# Changing a minibinder against a Tardiphaga phasin

A lone tryptophan stands out on the helical binding site of this target, a phasin protein from Tardiphaga. The binder has 90 residues. Structures and outcomes are all computed, with nothing measured in a laboratory.

Target sequence: MFASTLVAMTEASLLGFEASRVVALRMQVFMLGGTAAWDEADLMVREKTKAFGRAFLDLAAGSSQSAVCADLRTIVKENYDRLSERH

Starting binder: HIPPEDKKLLKLLGKMQKAIKKLAKLLKKNFKKIKKYFKKKDDPDDDPDDDPDDPKDISVPELLAEFFIETVDNSDNPEVGPFIIIFIFA

Each round changes the parent, the best binder so far, and is compared with it. Changes carry forward only when a variant becomes the new parent.

## Round 1: Ile20 to Leu, Phe87 to Tyr

How do these changes affect complex formation?

Result: It is predicted to be about the same. In helix 1, Leu20 keeps target Lys48 and trades Val45 for Phe52. In helix 3, Tyr87 lies against target Leu15 and Ala19, as Phe87 does. Both changes preserve size and general character, which may explain the tolerance.

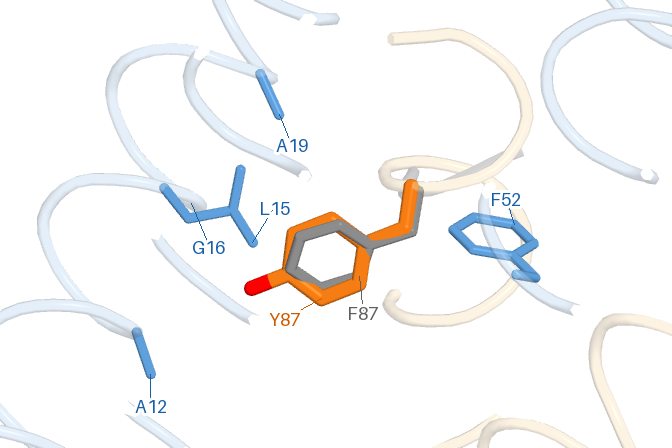
Phe87 to Tyr near target Leu15, Ala19 and Phe52, with the old side chain gray, the new one orange and target residues blue. In every panel, a dashed line is a polar contact in that particular model; a bond that most other predictions lack is treated as absent in the text.

## Round 2: Glu5 to Pro

What happens to binding when the binder carries this change?

Result: Binding probably stays level. Glu5, early in helix 1, only grazes target Gln65, and Pro5 has no lasting contact. There seems little to lose, and a helix's first turn often accepts proline.

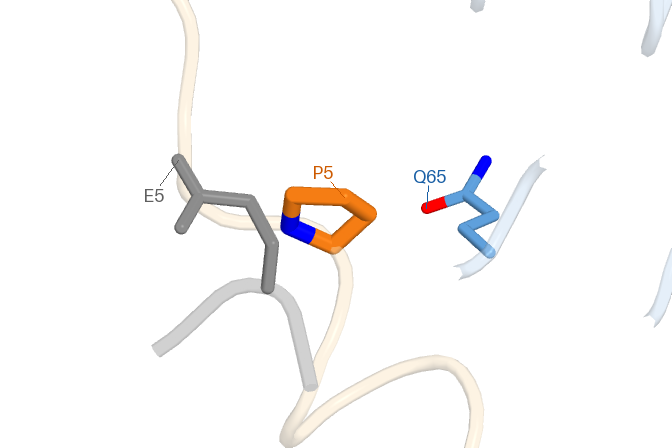
Glu5 to Pro near target Gln65.

## Round 3: Phe31 to Leu, Ala90 to Leu

What is this pair likely to do to binding?

Result: Likely diminish it greatly. The variant has no reliably modelled position on the target. In the parent, helix 1's Phe31 rests on target Trp38. The C-terminal Ala90 nestles against target Ala19 and Val76, its backbone hydrogen-bonding to Arg26, Lys48 and Asn79. Leucine may crowd that spot, though either change could be responsible.

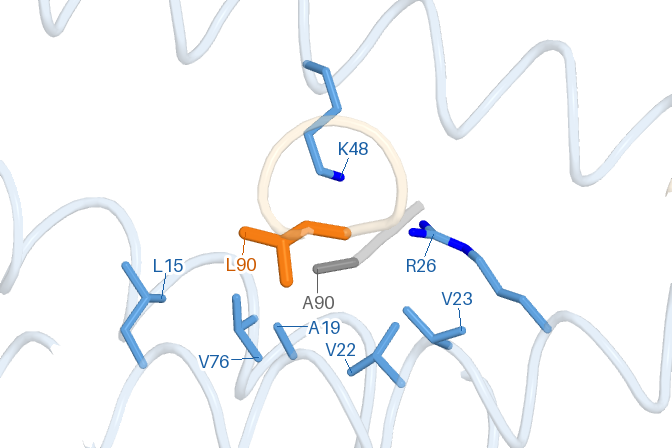
Ala90 to Leu among target Ala19, Arg26, Lys48 and Val76.

## Round 4: Pro61 to Asp, Ala90 to Val

Does this pair make the binder bind better?

Result: No, it is predicted to bind worse, and its placement is uncertain. The parent's Pro61, in helix 2, touches target Phe30 and Met31, nonpolar partners ill suited to aspartate. Valine also adds branched bulk at the terminus, and the effects cannot be separated.

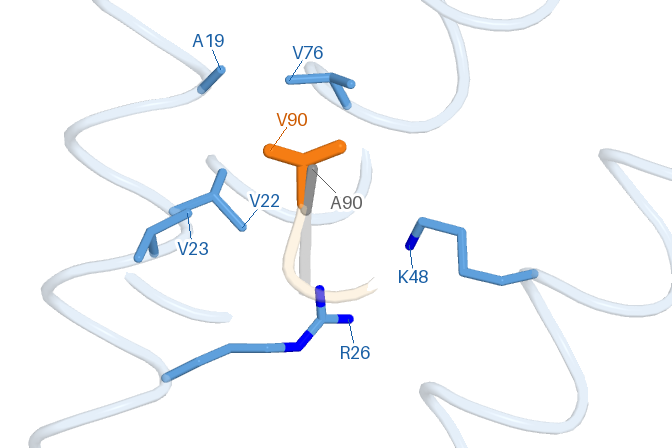
Ala90 to Val among target Ala19, Arg26, Lys48 and Val76.

## Round 5: Phe31 to Leu, Ala90 to Arg

Does binding go up, down or stay flat?

Result: Sharply down, by prediction, with no dependable binding arrangement. Arginine would bring length and positive charge near target Arg26 and Lys48. Because Leu31 also appears in round 3, lost aromatic contact with target Trp38 remains another explanation.

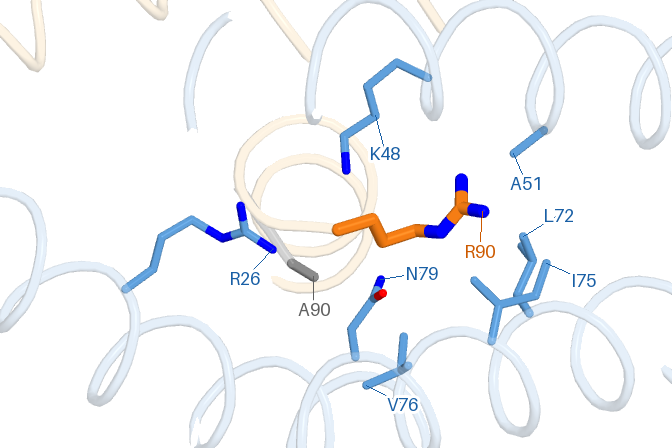
Ala90 to Arg near target Arg26, Lys48, Val76 and Asn79.

## Round 6: Ile20 to Ala

What does this change mean for complex formation?

Result: It is predicted to be favoured, and the variant becomes the parent. Ile20 touches target Val45 and Lys48, while Ala20 keeps only Lys48. One helical turn away, binder Gln17 leaves target Phe56, settles against Thr49 and Gly53, and hydrogen-bonds to the Thr49 backbone. The smaller side chain plausibly lets helix 1 seat more closely.

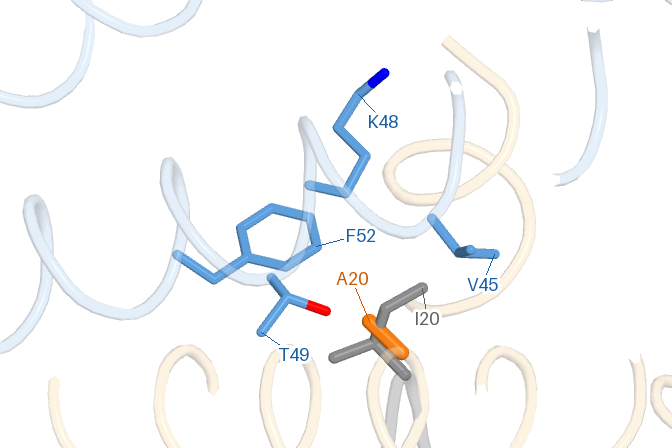
Ile20 to Ala beside target Val45, Lys48, Thr49 and Phe52.

## Round 7: Val60 to Phe, Ala90 to Ser

What happens to binding with this pair?

Result: It probably stays level. In helix 2, Phe60 keeps valine's contacts with target Phe30, Ala37 and Trp38 and adds Ala41, but binder Pro61 loses target Phe30. Ser90 preserves alanine's contacts. The extra reach brings no evident net gain.

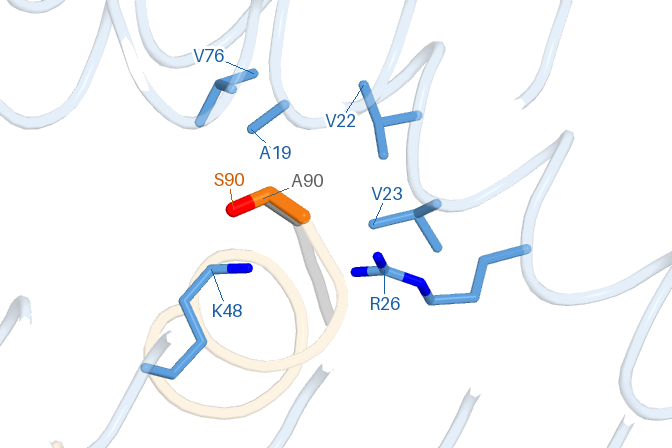
Ala90 to Ser among target Ala19, Arg26, Lys48 and Val76.

## Round 8: Asp6 to Glu, Gln17 to Arg, Val60 to Leu

What are these changes likely to do to binding?

Result: Likely diminish it greatly, and the model cannot place the binder with confidence. The parent's Asp6, in helix 1, hydrogen-bonds to target Gln65, Gln17 bonds to the target's Thr49 backbone, and Val60 sits by target Trp38. Longer side chains could disturb any of these, so no single change takes the blame.

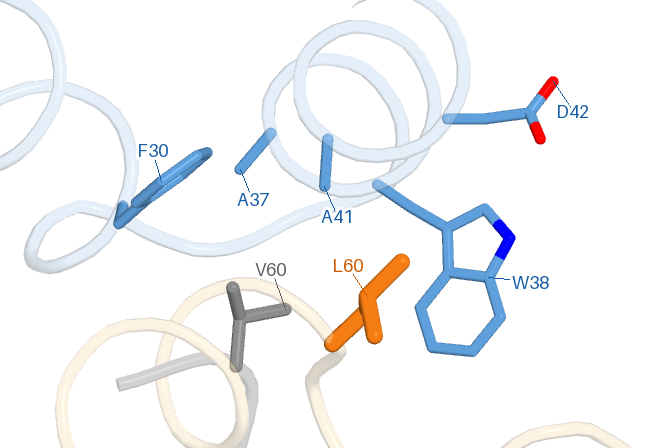
Val60 to Leu near target Phe30, Ala37, Trp38 and Ala41.

## Round 9: Ala90 to Ser

Does this change alone improve binding?

Result: No, predicted binding stays about the same. Like alanine, Ser90 fits against target Ala19 and Val76, with backbone hydrogen bonds to Arg26 and Asn79. Serine is apparently small enough for this spot.

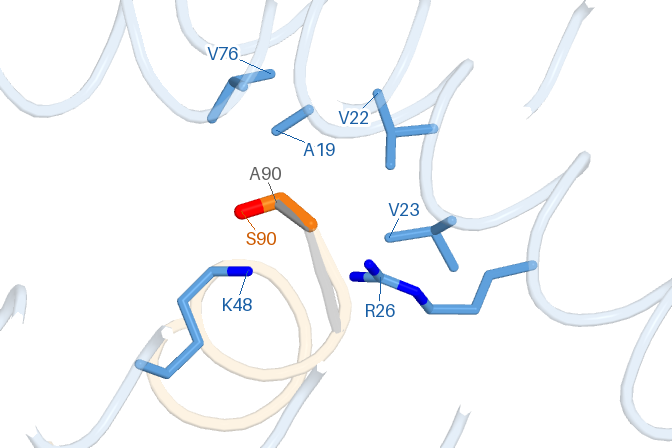
Ala90 to Ser beside target Ala19, Val23, Arg26 and Val76.

## Round 10: Phe31 to Met, Pro44 to Ala, Val60 to Phe

Is binding up, down or flat?

Result: Up, by prediction, making this the new parent. Met31 keeps phenylalanine's contact with target Trp38, so a ring is not essential there. Loop position 44 has no steady target contact before or after. Phe60 lies on target Phe30 and Ala41, giving up valine's Ala37 and Trp38.

Late in helix 1, binder Lys35 now reaches target Trp38, and binder Phe38 reaches target Phe30 and Gly33, while binder Pro61 and Leu64 lose contacts. Helix 1 seems to take over this patch from helix 2, but no one change can be credited.

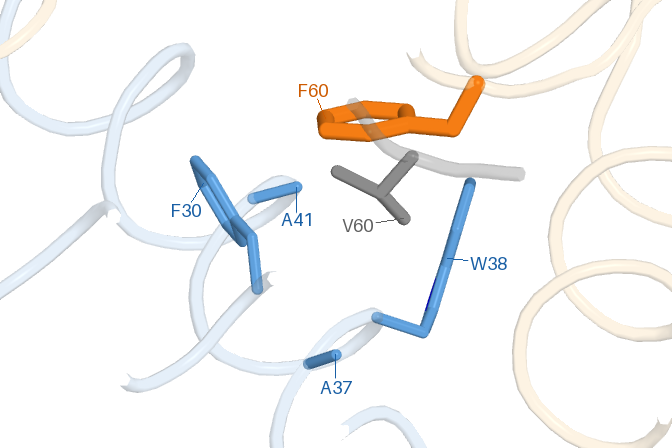
Val60 to Phe near target Phe30, Ala37, Trp38 and Ala41.

## Round 11: Phe89 to Tyr

How does this change affect complex formation?

Result: It is predicted to be largely unaffected. In helix 3, Tyr89 retains phenylalanine's contacts with target Val23, Met27 and Met44 and its backbone bond to Arg26, losing Phe30. This nonpolar pocket seems to accept the hydroxyl without rewarding it.

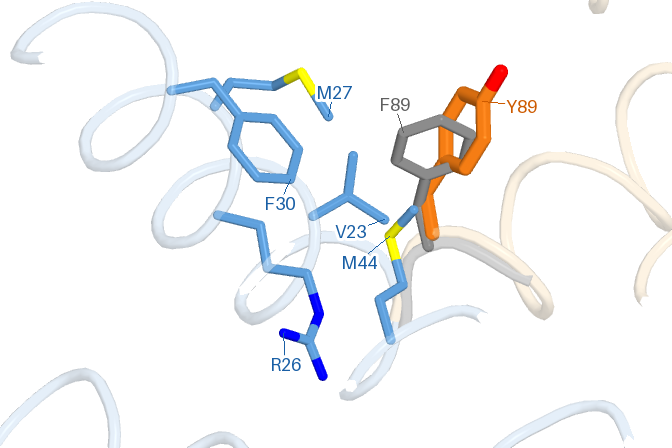
Phe89 to Tyr among target Val23, Arg26, Met27, Phe30 and Met44.

## Round 12: Gln17 to Arg

What happens to binding when the binder carries this change?

Result: It probably stays level. Arg17 still lies against target Phe52 and Gly53, but loses glutamine's contact and hydrogen bond with Thr49. That bond appears dispensable in this parent, which casts doubt on it as the source of round 6's gain.

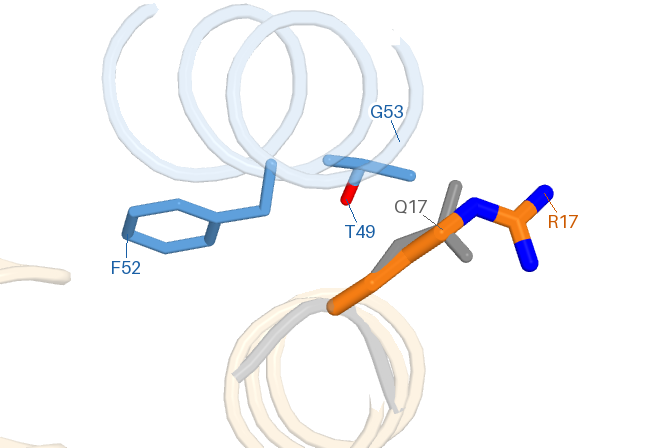
Gln17 to Arg beside target Thr49, Phe52 and Gly53.

## Round 13: Leu27 to Met, Phe38 to Asn

What are these helix 1 changes likely to do to binding?

Result: Likely diminish it. Met27 keeps target Trp38 and Ala41 but trades Val45 for Asp42. The parent's Phe38 spreads across target Phe30, Gly33, Gly34, Ala37 and Trp38, and forms a backbone hydrogen bond with Gly34. Small, polar Asn38 holds none of this. Losing the ring is a plausible cause, though Met27 may contribute.

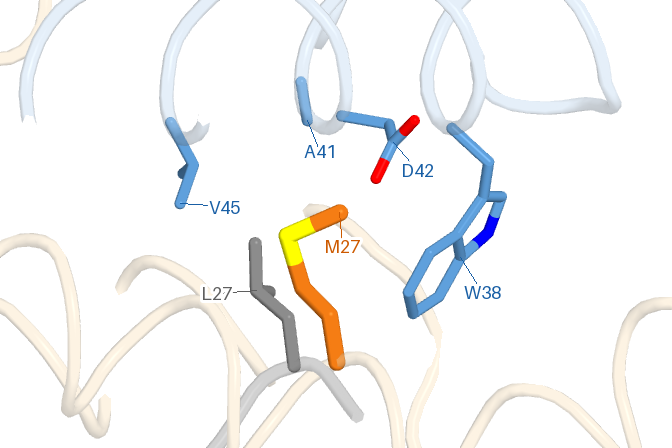
Leu27 to Met near target Trp38, Ala41, Asp42 and Val45.

## Round 14: Ala20 to Glu, Phe89 to His

Does this pair make the binder bind better?

Result: No, it is predicted to bind far worse, with no trustworthy placement. Glutamate puts charge where Ala20 sits close to target Lys48 and Thr49. Histidine offers a smaller, more polar ring to the pocket of target Val23, Met27, Phe30 and Met44. Either could be costly.

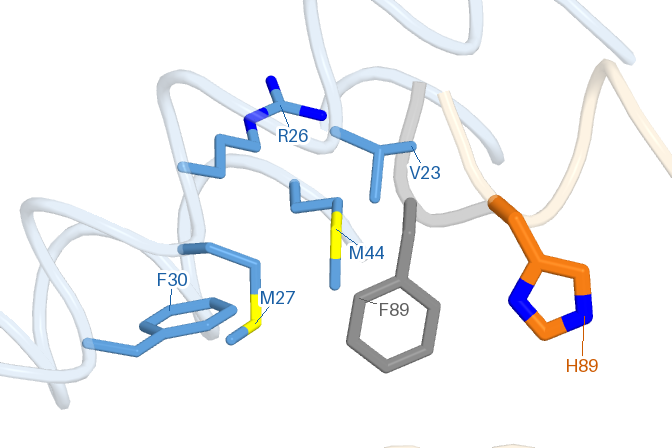
Phe89 to His among target Val23, Met27, Phe30 and Met44.

## Round 15: Phe38 to Ser, Lys41 to Tyr

Does binding go up, down or stay flat?

Result: Down, by prediction. Ser38 loses phenylalanine's contacts, and Tyr41, near the end of helix 1, loses lysine's contact with target Met31. Binder Lys35 also leaves target Trp38. The echo of round 13 suggests that the binder's ring at 38 matters, though neither round isolates it.

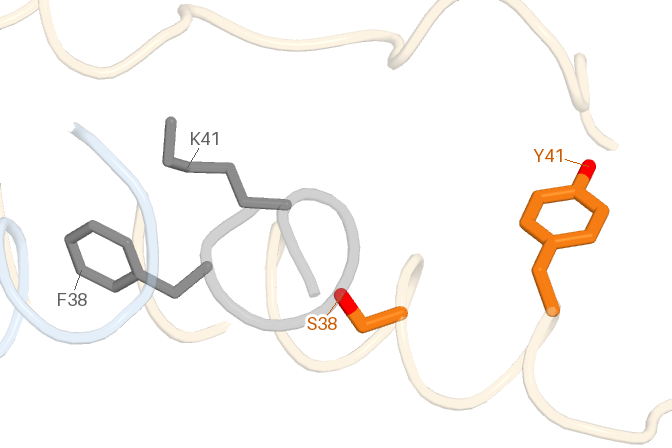
Phe38 to Ser and Lys41 to Tyr, with the old binder laid onto the new pose and no target residue near enough to draw.

## Round 16: Phe87 to Ala, Ala90 to Ser

What do these changes mean for complex formation?

Result: It is predicted to be favoured, and the variant becomes the parent. Ala87 touches target Phe52, whereas Phe87 touches Leu15 and Ala19. Ser90 keeps target Ala19, Val76 and the backbone bond to Asn79, losing the one to Arg26. Ser90 alone is neutral in an earlier parent, so the gain may come from Ala87 easing the fit of helix 3.

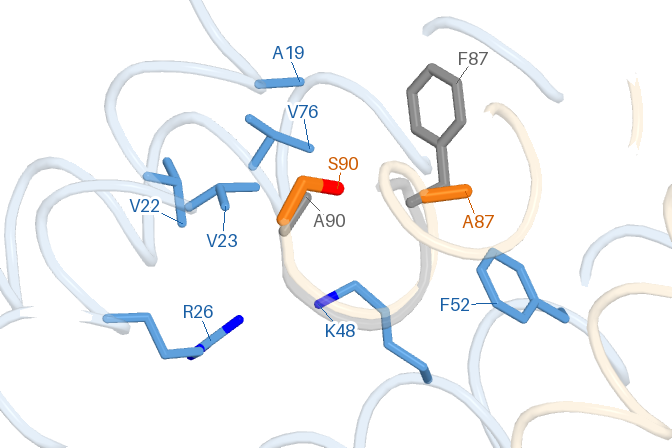
Phe87 to Ala and Ala90 to Ser near target Ala19, Arg26, Phe52 and Val76.

## Round 17: Lys56 to Arg, Ile86 to Val, Ile88 to Leu

What happens to binding with these changes?

Result: It probably deteriorates sharply. Loop position 56 stays clear of the target, and in helix 3, Val86 only brushes target Ala19 and Val23, as isoleucine does. Leu88 leans on target Lys48 but lacks Ile88's backbone hydrogen bond to it. Farther away, binder Lys35 and Phe38 lose contacts. The lost bond may matter, but the contacts do not identify a cause.

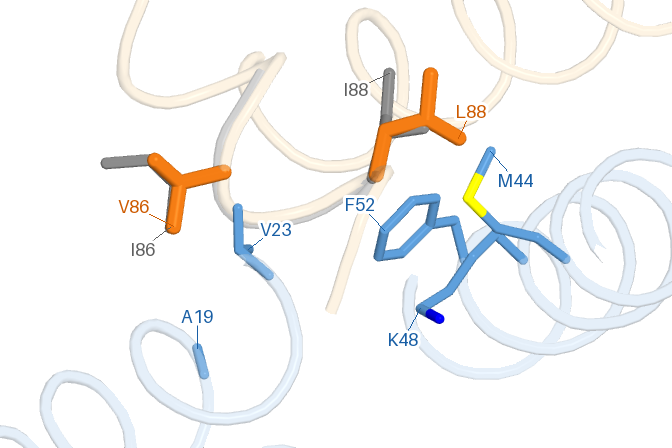
Ile86 to Val and Ile88 to Leu near target Ala19, Val23, Lys48 and Phe52.

## Round 18: Asp42 to Tyr

What is this change likely to do to binding?

Result: Likely diminish it greatly. Asp42, at the end of helix 1, touches target Gly34, while Tyr42 finds no steady partner. Binder Lys35 loses target Trp38, and binder Phe38 loses target Phe30. The bulky ring may keep this helix end from settling against the target's loop.

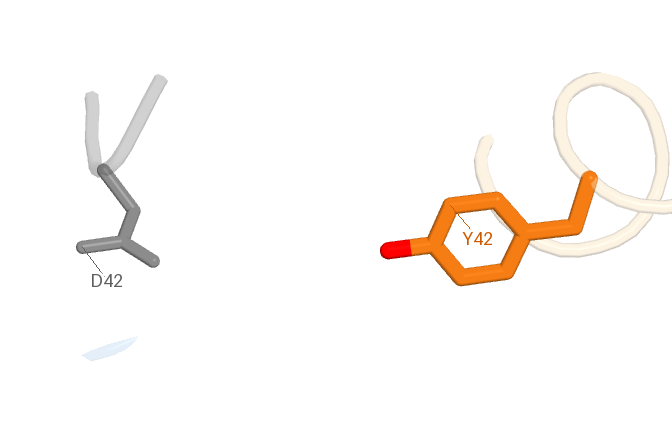
Asp42 to Tyr, with the old binder laid onto the new pose and no target residue near enough to draw.

## What this target wants from a binder

The best design comes from round 16. It carries Ala20, Met31, Ala44, Phe60, Ala87 and Ser90, and is predicted to bind far better than the start, with a confidently modelled interface.

Final binder: HIPPEDKKLLKLLGKMQKAAKKLAKLLKKNMKKIKKYFKKKDDADDDPDDDPDDPKDISFPELLAEFFIETVDNSDNPEVGPFIIIAIFS

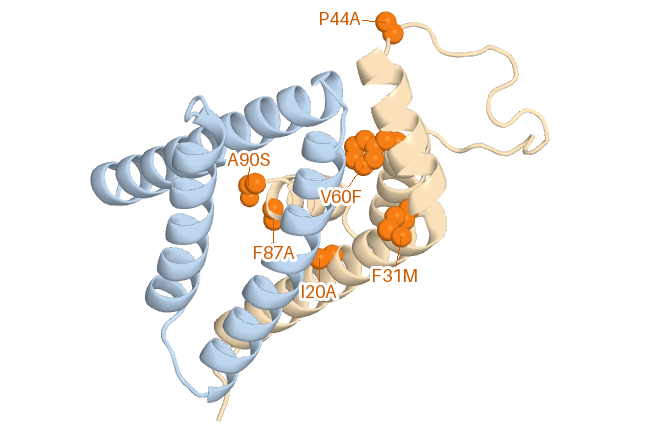
The final complex, with the target pale blue, the binder pale orange and side chains that differ from the start as orange spheres.

The predictions favour a largely nonpolar face along helix 1. Binder Leu9, Leu10, Leu13 and Met16, all left unchanged, cover the target from Phe52 to Ala60, while Leu27, Met31, Ile34 and Lys35 gather around target Trp38. Small alanine is preferred at binder position 20. At the helix end, the predictions support keeping binder Phe38 and Asp42 against the target's glycine loop, with Phe60 from helix 2 on target Phe30.

At the binder's C-terminus, they favour alanine at 87, Ile88 with its backbone bond to target Lys48, phenylalanine or tyrosine at 89, and alanine or serine at 90.

The clearest thing to avoid is tyrosine at binder position 42. Larger residues at 90, small polar ones at 38, glutamate at 20 and histidine at 89 also appear only in designs predicted to bind worse, though always alongside other changes.